Biochemist: The target is a peptidyl-prolyl cis-trans isomerase, a type of enzyme that helps proteins fold by speeding rotation about the bond preceding proline. The binder is an antibody Fv.

Target: MAGRVEAGAVVTIAYELRDADGALLDDEGASVAYLHGGHGGLFPKVEAALEGAGVGHELTLTLEPEDAFGDYDATLLRVESRDAFPEVLTEGMRFEGVPGDETQEGDGRIYTVTGIADEQVVVDGNHPLAGERLWFRCRVTDVRPATADEIRHGHAHGEHAPEDEAQDVDDDRR

Starting Fv: VH: QVQLKQSDAELVKPGASVKISCKASGYDFDLYLMHWVKQKPEQGLDWIGYIDAGWDSIKYNEKFKDKVTLTADKSSSTASMHLNSLTSEDSAVYFCKREFAGDDYWGQGTTLTVSS VL: DILMTQSHKFMSTSVGDRVSITCKASQDVINDVAWYQQKPGRSPKVLIYSASRRYTGVPDRFTGSGSGTDFTLTISNVQSEDLTDYFCQQDFTGPLTFGVGTKLELK

Where is the site?

Structural biologist: It spans strands carrying E16, R18, E58, T60, W135 and R137, helices carrying K45, A48, A49 and D67, and loop residues such as E64 and R133. Target residues have no prefix, H: and L: mark the heavy and light chains, and numbering is sequential along each chain. All structures and binding effects here are computed predictions, not measurements.

Biochemist: What does L:D32E do? The aspartate in CDR-L1 forms a salt bridge with K45.

Structural biologist: It scores far below the start, with no reliable pose. The charge is conserved, so the extra length may fit poorly in these surroundings.

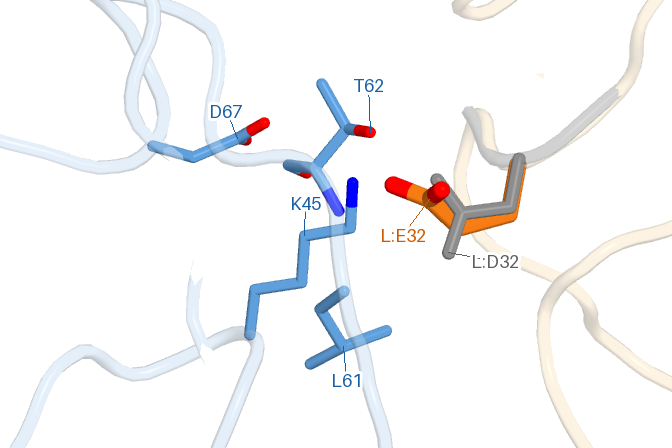
L:D32E is overlaid on the earlier pose near K45, L61, T62 and D67, with the old side chain gray, the new one orange and target residues blue. In every panel, a dashed line is a polar contact in that particular model; only those that persist from model to model count as bonds in the text.

Biochemist: And L:T93N, where the CDR-L3 threonine just grazes A49?

Structural biologist: Predicted affinity is essentially unchanged, so the start remains the current lead. The asparagine hydrogen-bonds to H57 and the A49 backbone, but heavy-chain contacts shift, with H:F100 leaving A20 and W135. Gains and losses may cancel.

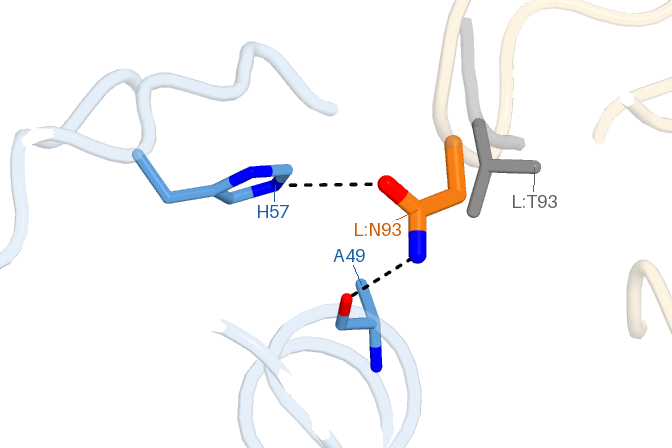
L:T93N is shown with A49 and H57.

Biochemist: What about L:D32E + L:R53N? Besides the K45 bridge, this involves a CDR-L2 arginine that pairs with E64 and E66.

Structural biologist: The pair comes out far behind in the prediction, without a dependable pose. Asparagine cannot form those salt bridges, but L:D32E alone does as badly, so the cost of losing them is unclear.

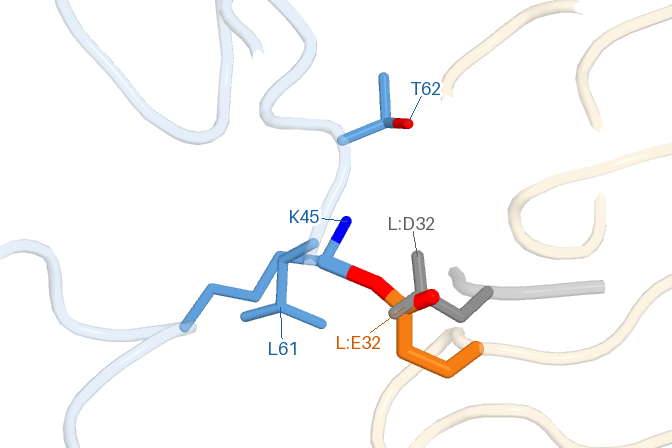
L:D32E is shown with K45, L61 and T62.

Biochemist: Next is H:Y50P + H:A101T + L:Y49V. H:Y50 brushes E58, H:A101 rests against R133, and the framework residue L:Y49 both packs and hydrogen-bonds with R133.

Structural biologist: This is predicted to weaken binding greatly, and the placement becomes uncertain. Two partners of R133 change while proline may distort CDR-H2, so no single cause stands out.

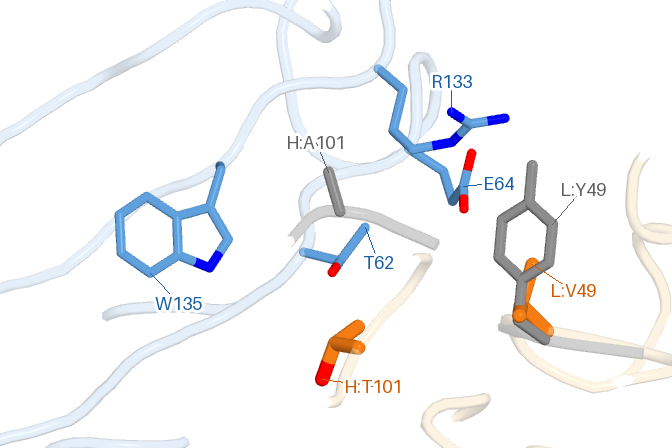
H:A101T and L:Y49V are overlaid on the earlier pose near T62, E64, R133 and W135.

Biochemist: How does L:D91S fare? That CDR-L3 aspartate has only marginal contact with T60.

Structural biologist: It scores above the start and becomes the current lead. Serine is just as marginal against T60, so contacts don't explain the gain. Perhaps it helps to remove a charge that has no partner on the target.

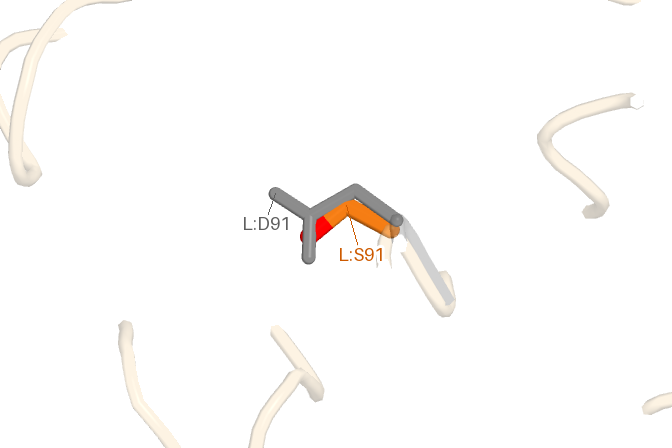
L:D91S is shown, with no target residue near enough to draw.

Biochemist: Now take H:D52W + H:F100N + L:R53F. H:D52 in CDR-H2 pairs with R137, H:F100 in CDR-H3 lies against R18, A20, G22 and W135, and L:R53 bridges to E64 and E66.

Structural biologist: Predicted affinity decreases sharply, and no trustworthy complex emerges. Losing the salt bridges on both chains and a broad aromatic contact could each contribute.

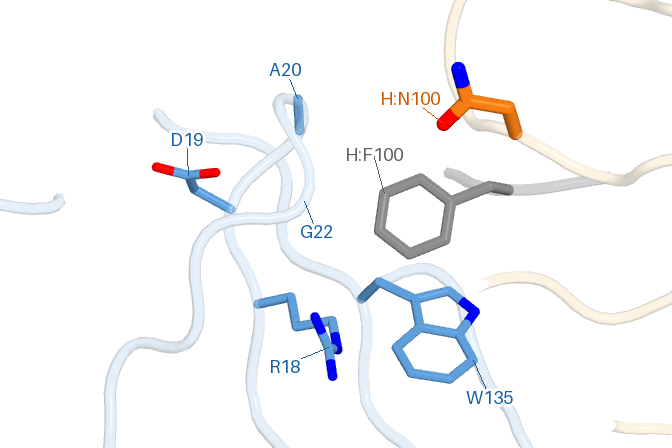
H:F100N is overlaid on the earlier pose near R18, A20, G22 and W135.

Biochemist: And H:D52N + H:G102D + L:Y49F? The aspartate pairs with R137, the glycine skims T62, and the tyrosine hydrogen-bonds to R133.

Structural biologist: It scores far below the current lead, with no settled pose. Asparagine keeps the shape of H:D52 without its charge, which may matter, though either other substitution could be responsible.

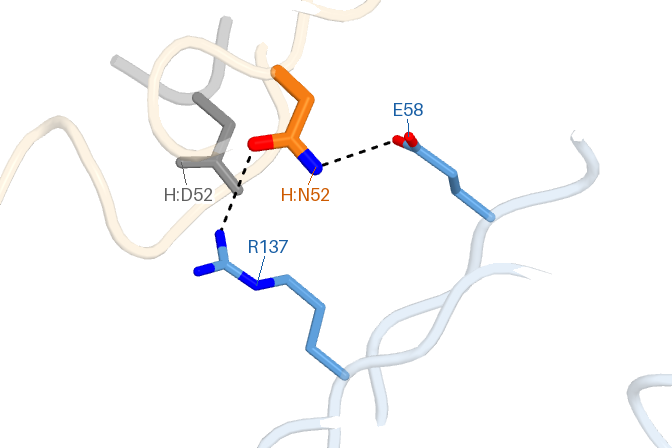
H:D52N is shown with E58 and R137.

Biochemist: What does H:A101F do alone? In the current lead, the alanine only lightly meets T62, R133 and W135.

Structural biologist: It comes out far behind in the prediction. The ring packs against D19, A20, R133, L134 and W135, but neighboring H:F100 loses R18, A20 and G22. The new bulk seems to displace an existing contact, so touching more residues need not help.

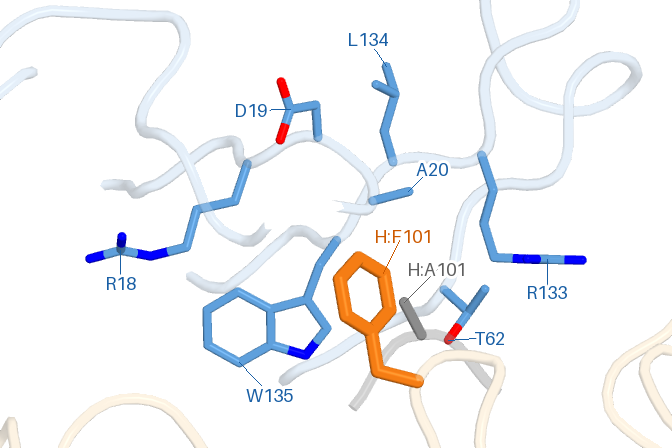
H:A101F is shown with R18, D19, A20, R133, L134 and W135.

Biochemist: Then L:F92D? This CDR-L3 phenylalanine sits on K45, A48, A49 and L61.

Structural biologist: Predicted affinity decreases steeply, and the Fv has no convincing placement. Despite K45, this patch is mostly nonpolar, and a short carboxylate is probably costly to bury there.

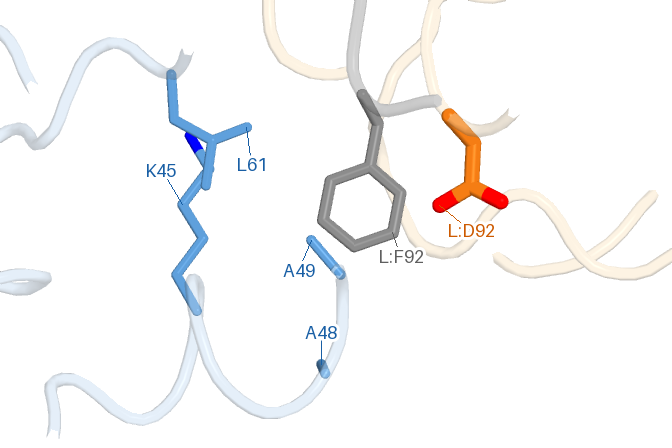
L:F92D is shown with K45, A48, A49 and L61.

Biochemist: What about H:Y32W + H:D52S + L:Y49R? H:Y32 in CDR-H1 grazes D21 and G22, while the other two engage R137 and R133, respectively.

Structural biologist: The combination is predicted to weaken binding severely, leaving the pose unresolved. It takes the countercharge from R137 and puts a positive charge by R133. Both are plausible costs, but neither is isolated.

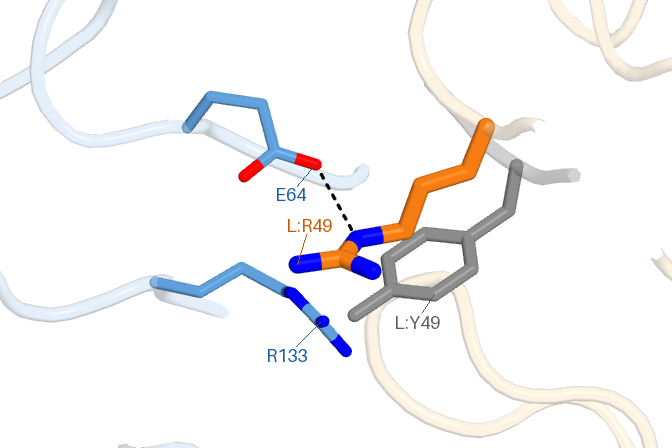
L:Y49R is shown with E64 and R133.

Biochemist: Consider L:D32E + L:Y49F + L:T93N. The aspartate bridges to K45, the tyrosine holds R133, and the threonine now has no stable contact.

Structural biologist: It comes out ahead in the prediction and becomes the current lead. L:E32 keeps the salt bridge, packs on K45 and L61, and hydrogen-bonds to the T62 backbone. L:F49 still lies against R133 without the hydrogen bond, and L:N93 again bonds to H57 and the A49 backbone.

No one substitution can take the credit. Since L:D32E scores so poorly in the starting design, its effect evidently depends on context, perhaps on L:S91 or L:F49.

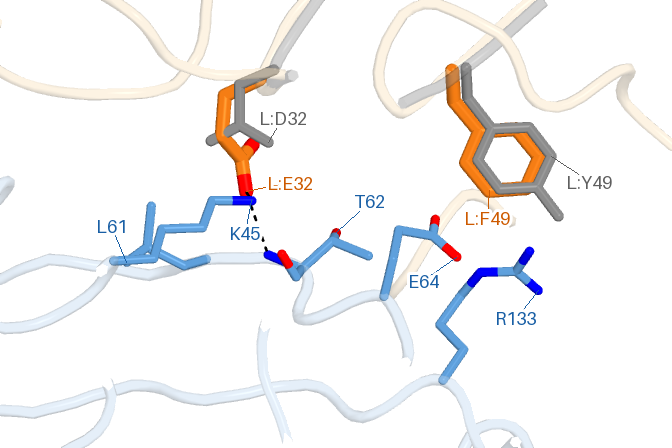
L:D32E and L:Y49F are shown with K45, L61, T62, E64 and R133.

Biochemist: How about H:L31Q + H:K59R + H:F100W? The leucine brushes R18, the lysine lies along E58, and the phenylalanine covers R18, A20, G22 and W135.

Structural biologist: It scores far below the current lead and yields no reliable pose. Tryptophan may be too large for that spot, but the other two substitutions cloud the picture.

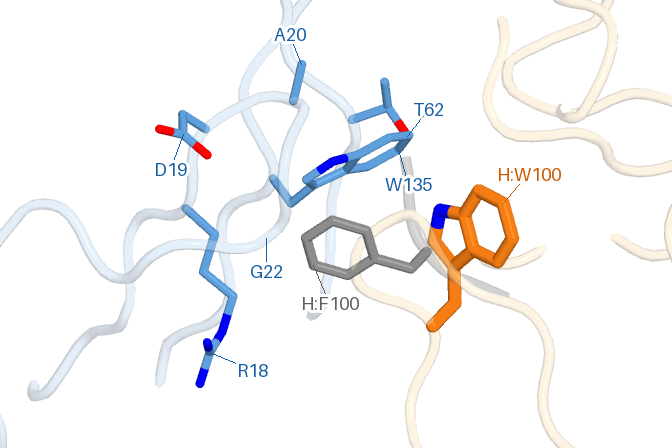
H:F100W is shown with R18, A20, G22 and W135.

Biochemist: And L:F49Y + L:F92L? The first ring packs against R133, the second against A48 and A49.

Structural biologist: Predicted affinity decreases greatly, with the placement in doubt. Leucine may cover the alanines less well than a flat ring. However, this also restores the pairing of L:Y49 with L:E32, present in two earlier steps that lose their pose.

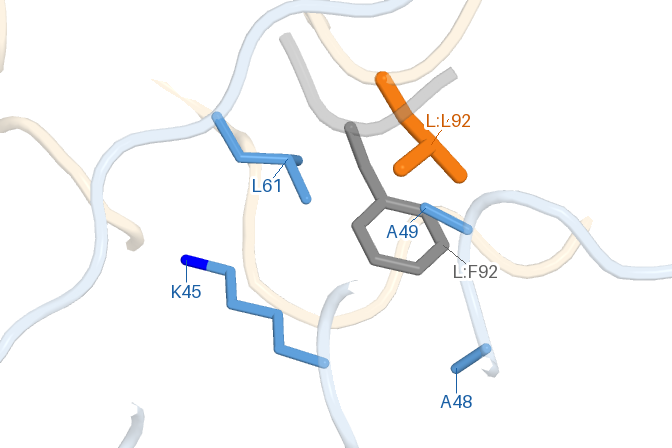
L:F92L is shown with K45, A48, A49 and L61.

Biochemist: What happens with H:Y50R + H:F100W + L:S91N? H:Y50 now hydrogen-bonds to E58, H:F100 has the same partners, and L:S91 skims T60 and L61.

Structural biologist: It comes out far behind in the prediction, with no credible complex. Arginine could in principle pair with E58, but all three side chains get longer or bulkier, so crowding is possible.

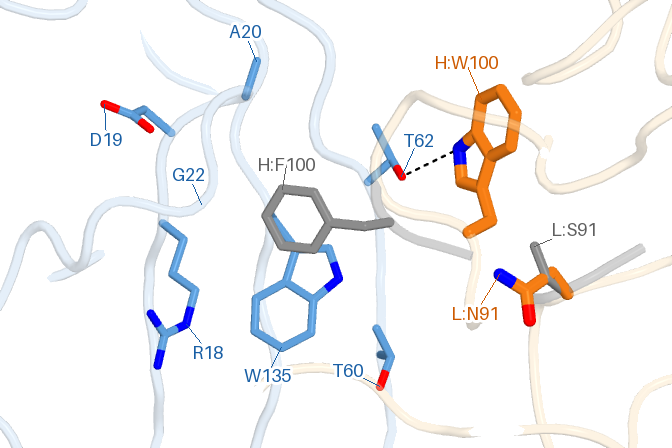
H:F100W and L:S91N are shown with R18, A20, G22, T60, T62 and W135.

Biochemist: Next is H:L31T + H:D52E + L:F92S, at residues that graze R18, pair with R137 and cover A48 and A49, respectively.

Structural biologist: This is predicted to weaken binding by a wide margin, and no firm pose remains. Stripping the ring from L:92 is a likely cause, given L:F92D, though a longer acid at H:52 may also fit badly.

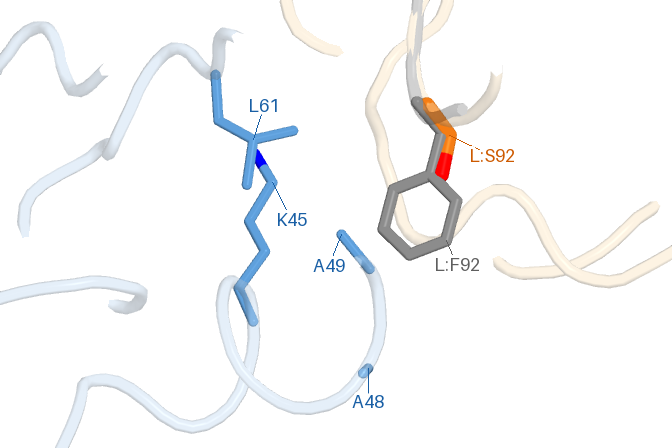
L:F92S is overlaid on the earlier pose near K45, A48, A49 and L61.

Biochemist: And H:F29D + L:I30F? The CDR-H1 phenylalanine has no consistent target contact, and the CDR-L1 isoleucine leans on K45.

Structural biologist: Predicted affinity increases, making this the current lead. L:F30 reaches both K45 and A48, while H:D29 stays off the target. Elsewhere, H:L33 gains packing on W135 and R137, and H:F100 leaves A20 and W135. Wider coverage of the helix is a plausible reason, but an indirect effect of H:F29D cannot be excluded.

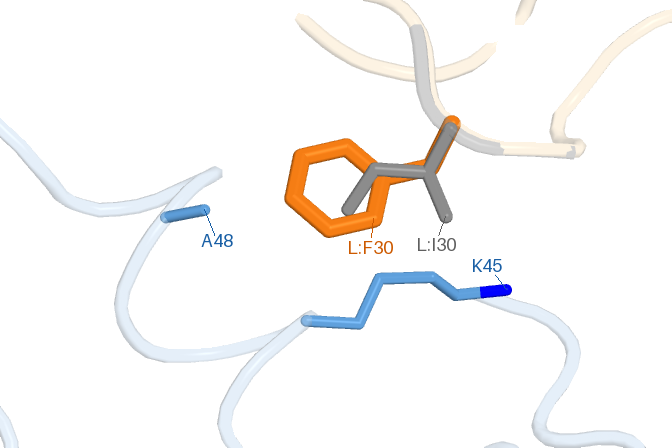
L:I30F is shown with K45 and A48.

Biochemist: What does L:F30G do to that ring on K45 and A48?

Structural biologist: It scores far below the current lead. Glycine makes no lasting contact, and the hydrogen bonds from L:N31 to D67 and from L:E32 to the T62 backbone disappear too. A sizable side chain here probably steadies the loop as well as covering the helix.

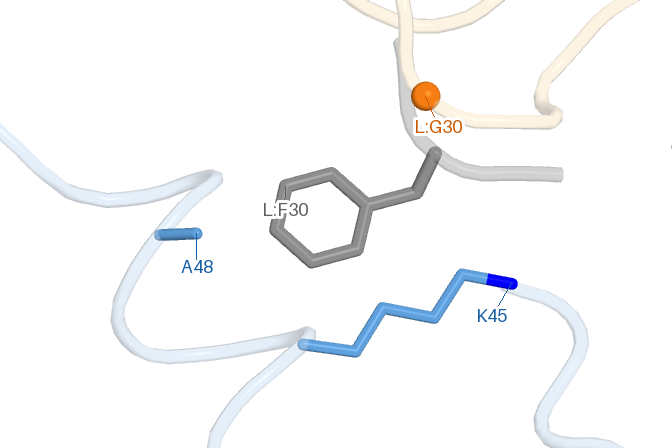
L:F30G is shown with K45 and A48.

Biochemist: Which design is best overall?

Structural biologist: The one carrying H:F29D + L:I30F + L:D32E + L:Y49F + L:D91S + L:T93N. It scores far above the start, with a confidently predicted interface.

Final Fv: VH: QVQLKQSDAELVKPGASVKISCKASGYDDDLYLMHWVKQKPEQGLDWIGYIDAGWDSIKYNEKFKDKVTLTADKSSSTASMHLNSLTSEDSAVYFCKREFAGDDYWGQGTTLTVSS VL: DILMTQSHKFMSTSVGDRVSITCKASQDVFNEVAWYQQKPGRSPKVLIFSASRRYTGVPDRFTGSGSGTDFTLTISNVQSEDLTDYFCQQSFNGPLTFGVGTKLELK

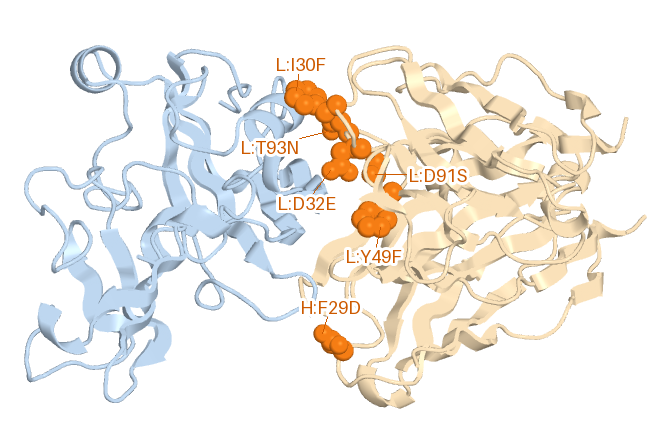
The final complex has the target in pale blue, the binder in pale orange and side chains that differ from the start as orange spheres.

Biochemist: So what does this target want from a binder?

Structural biologist: The predictions favor aromatic rings at L:30 and L:92 over the K45, A48 and A49 patch, an acid at L:32 for K45, and a ring at L:49 against R133. Serine is preferred to aspartate at L:91, while asparagine at L:93 adds hydrogen bonds without a clear benefit by itself.

The best design also keeps H:D52 paired with R137, L:R53 with E64 and E66, and H:F100 against R18 and G22, though these only ever change alongside other substitutions. H:W55 spreads over the strands around E16 and R139 and is never varied.

The clearest things to avoid are aspartate at L:92, glycine at L:30 and a bulky ring at H:101, where small alanine is favored. Even a conservative substitution such as L:D32E needs judging in the context of the surrounding sequence.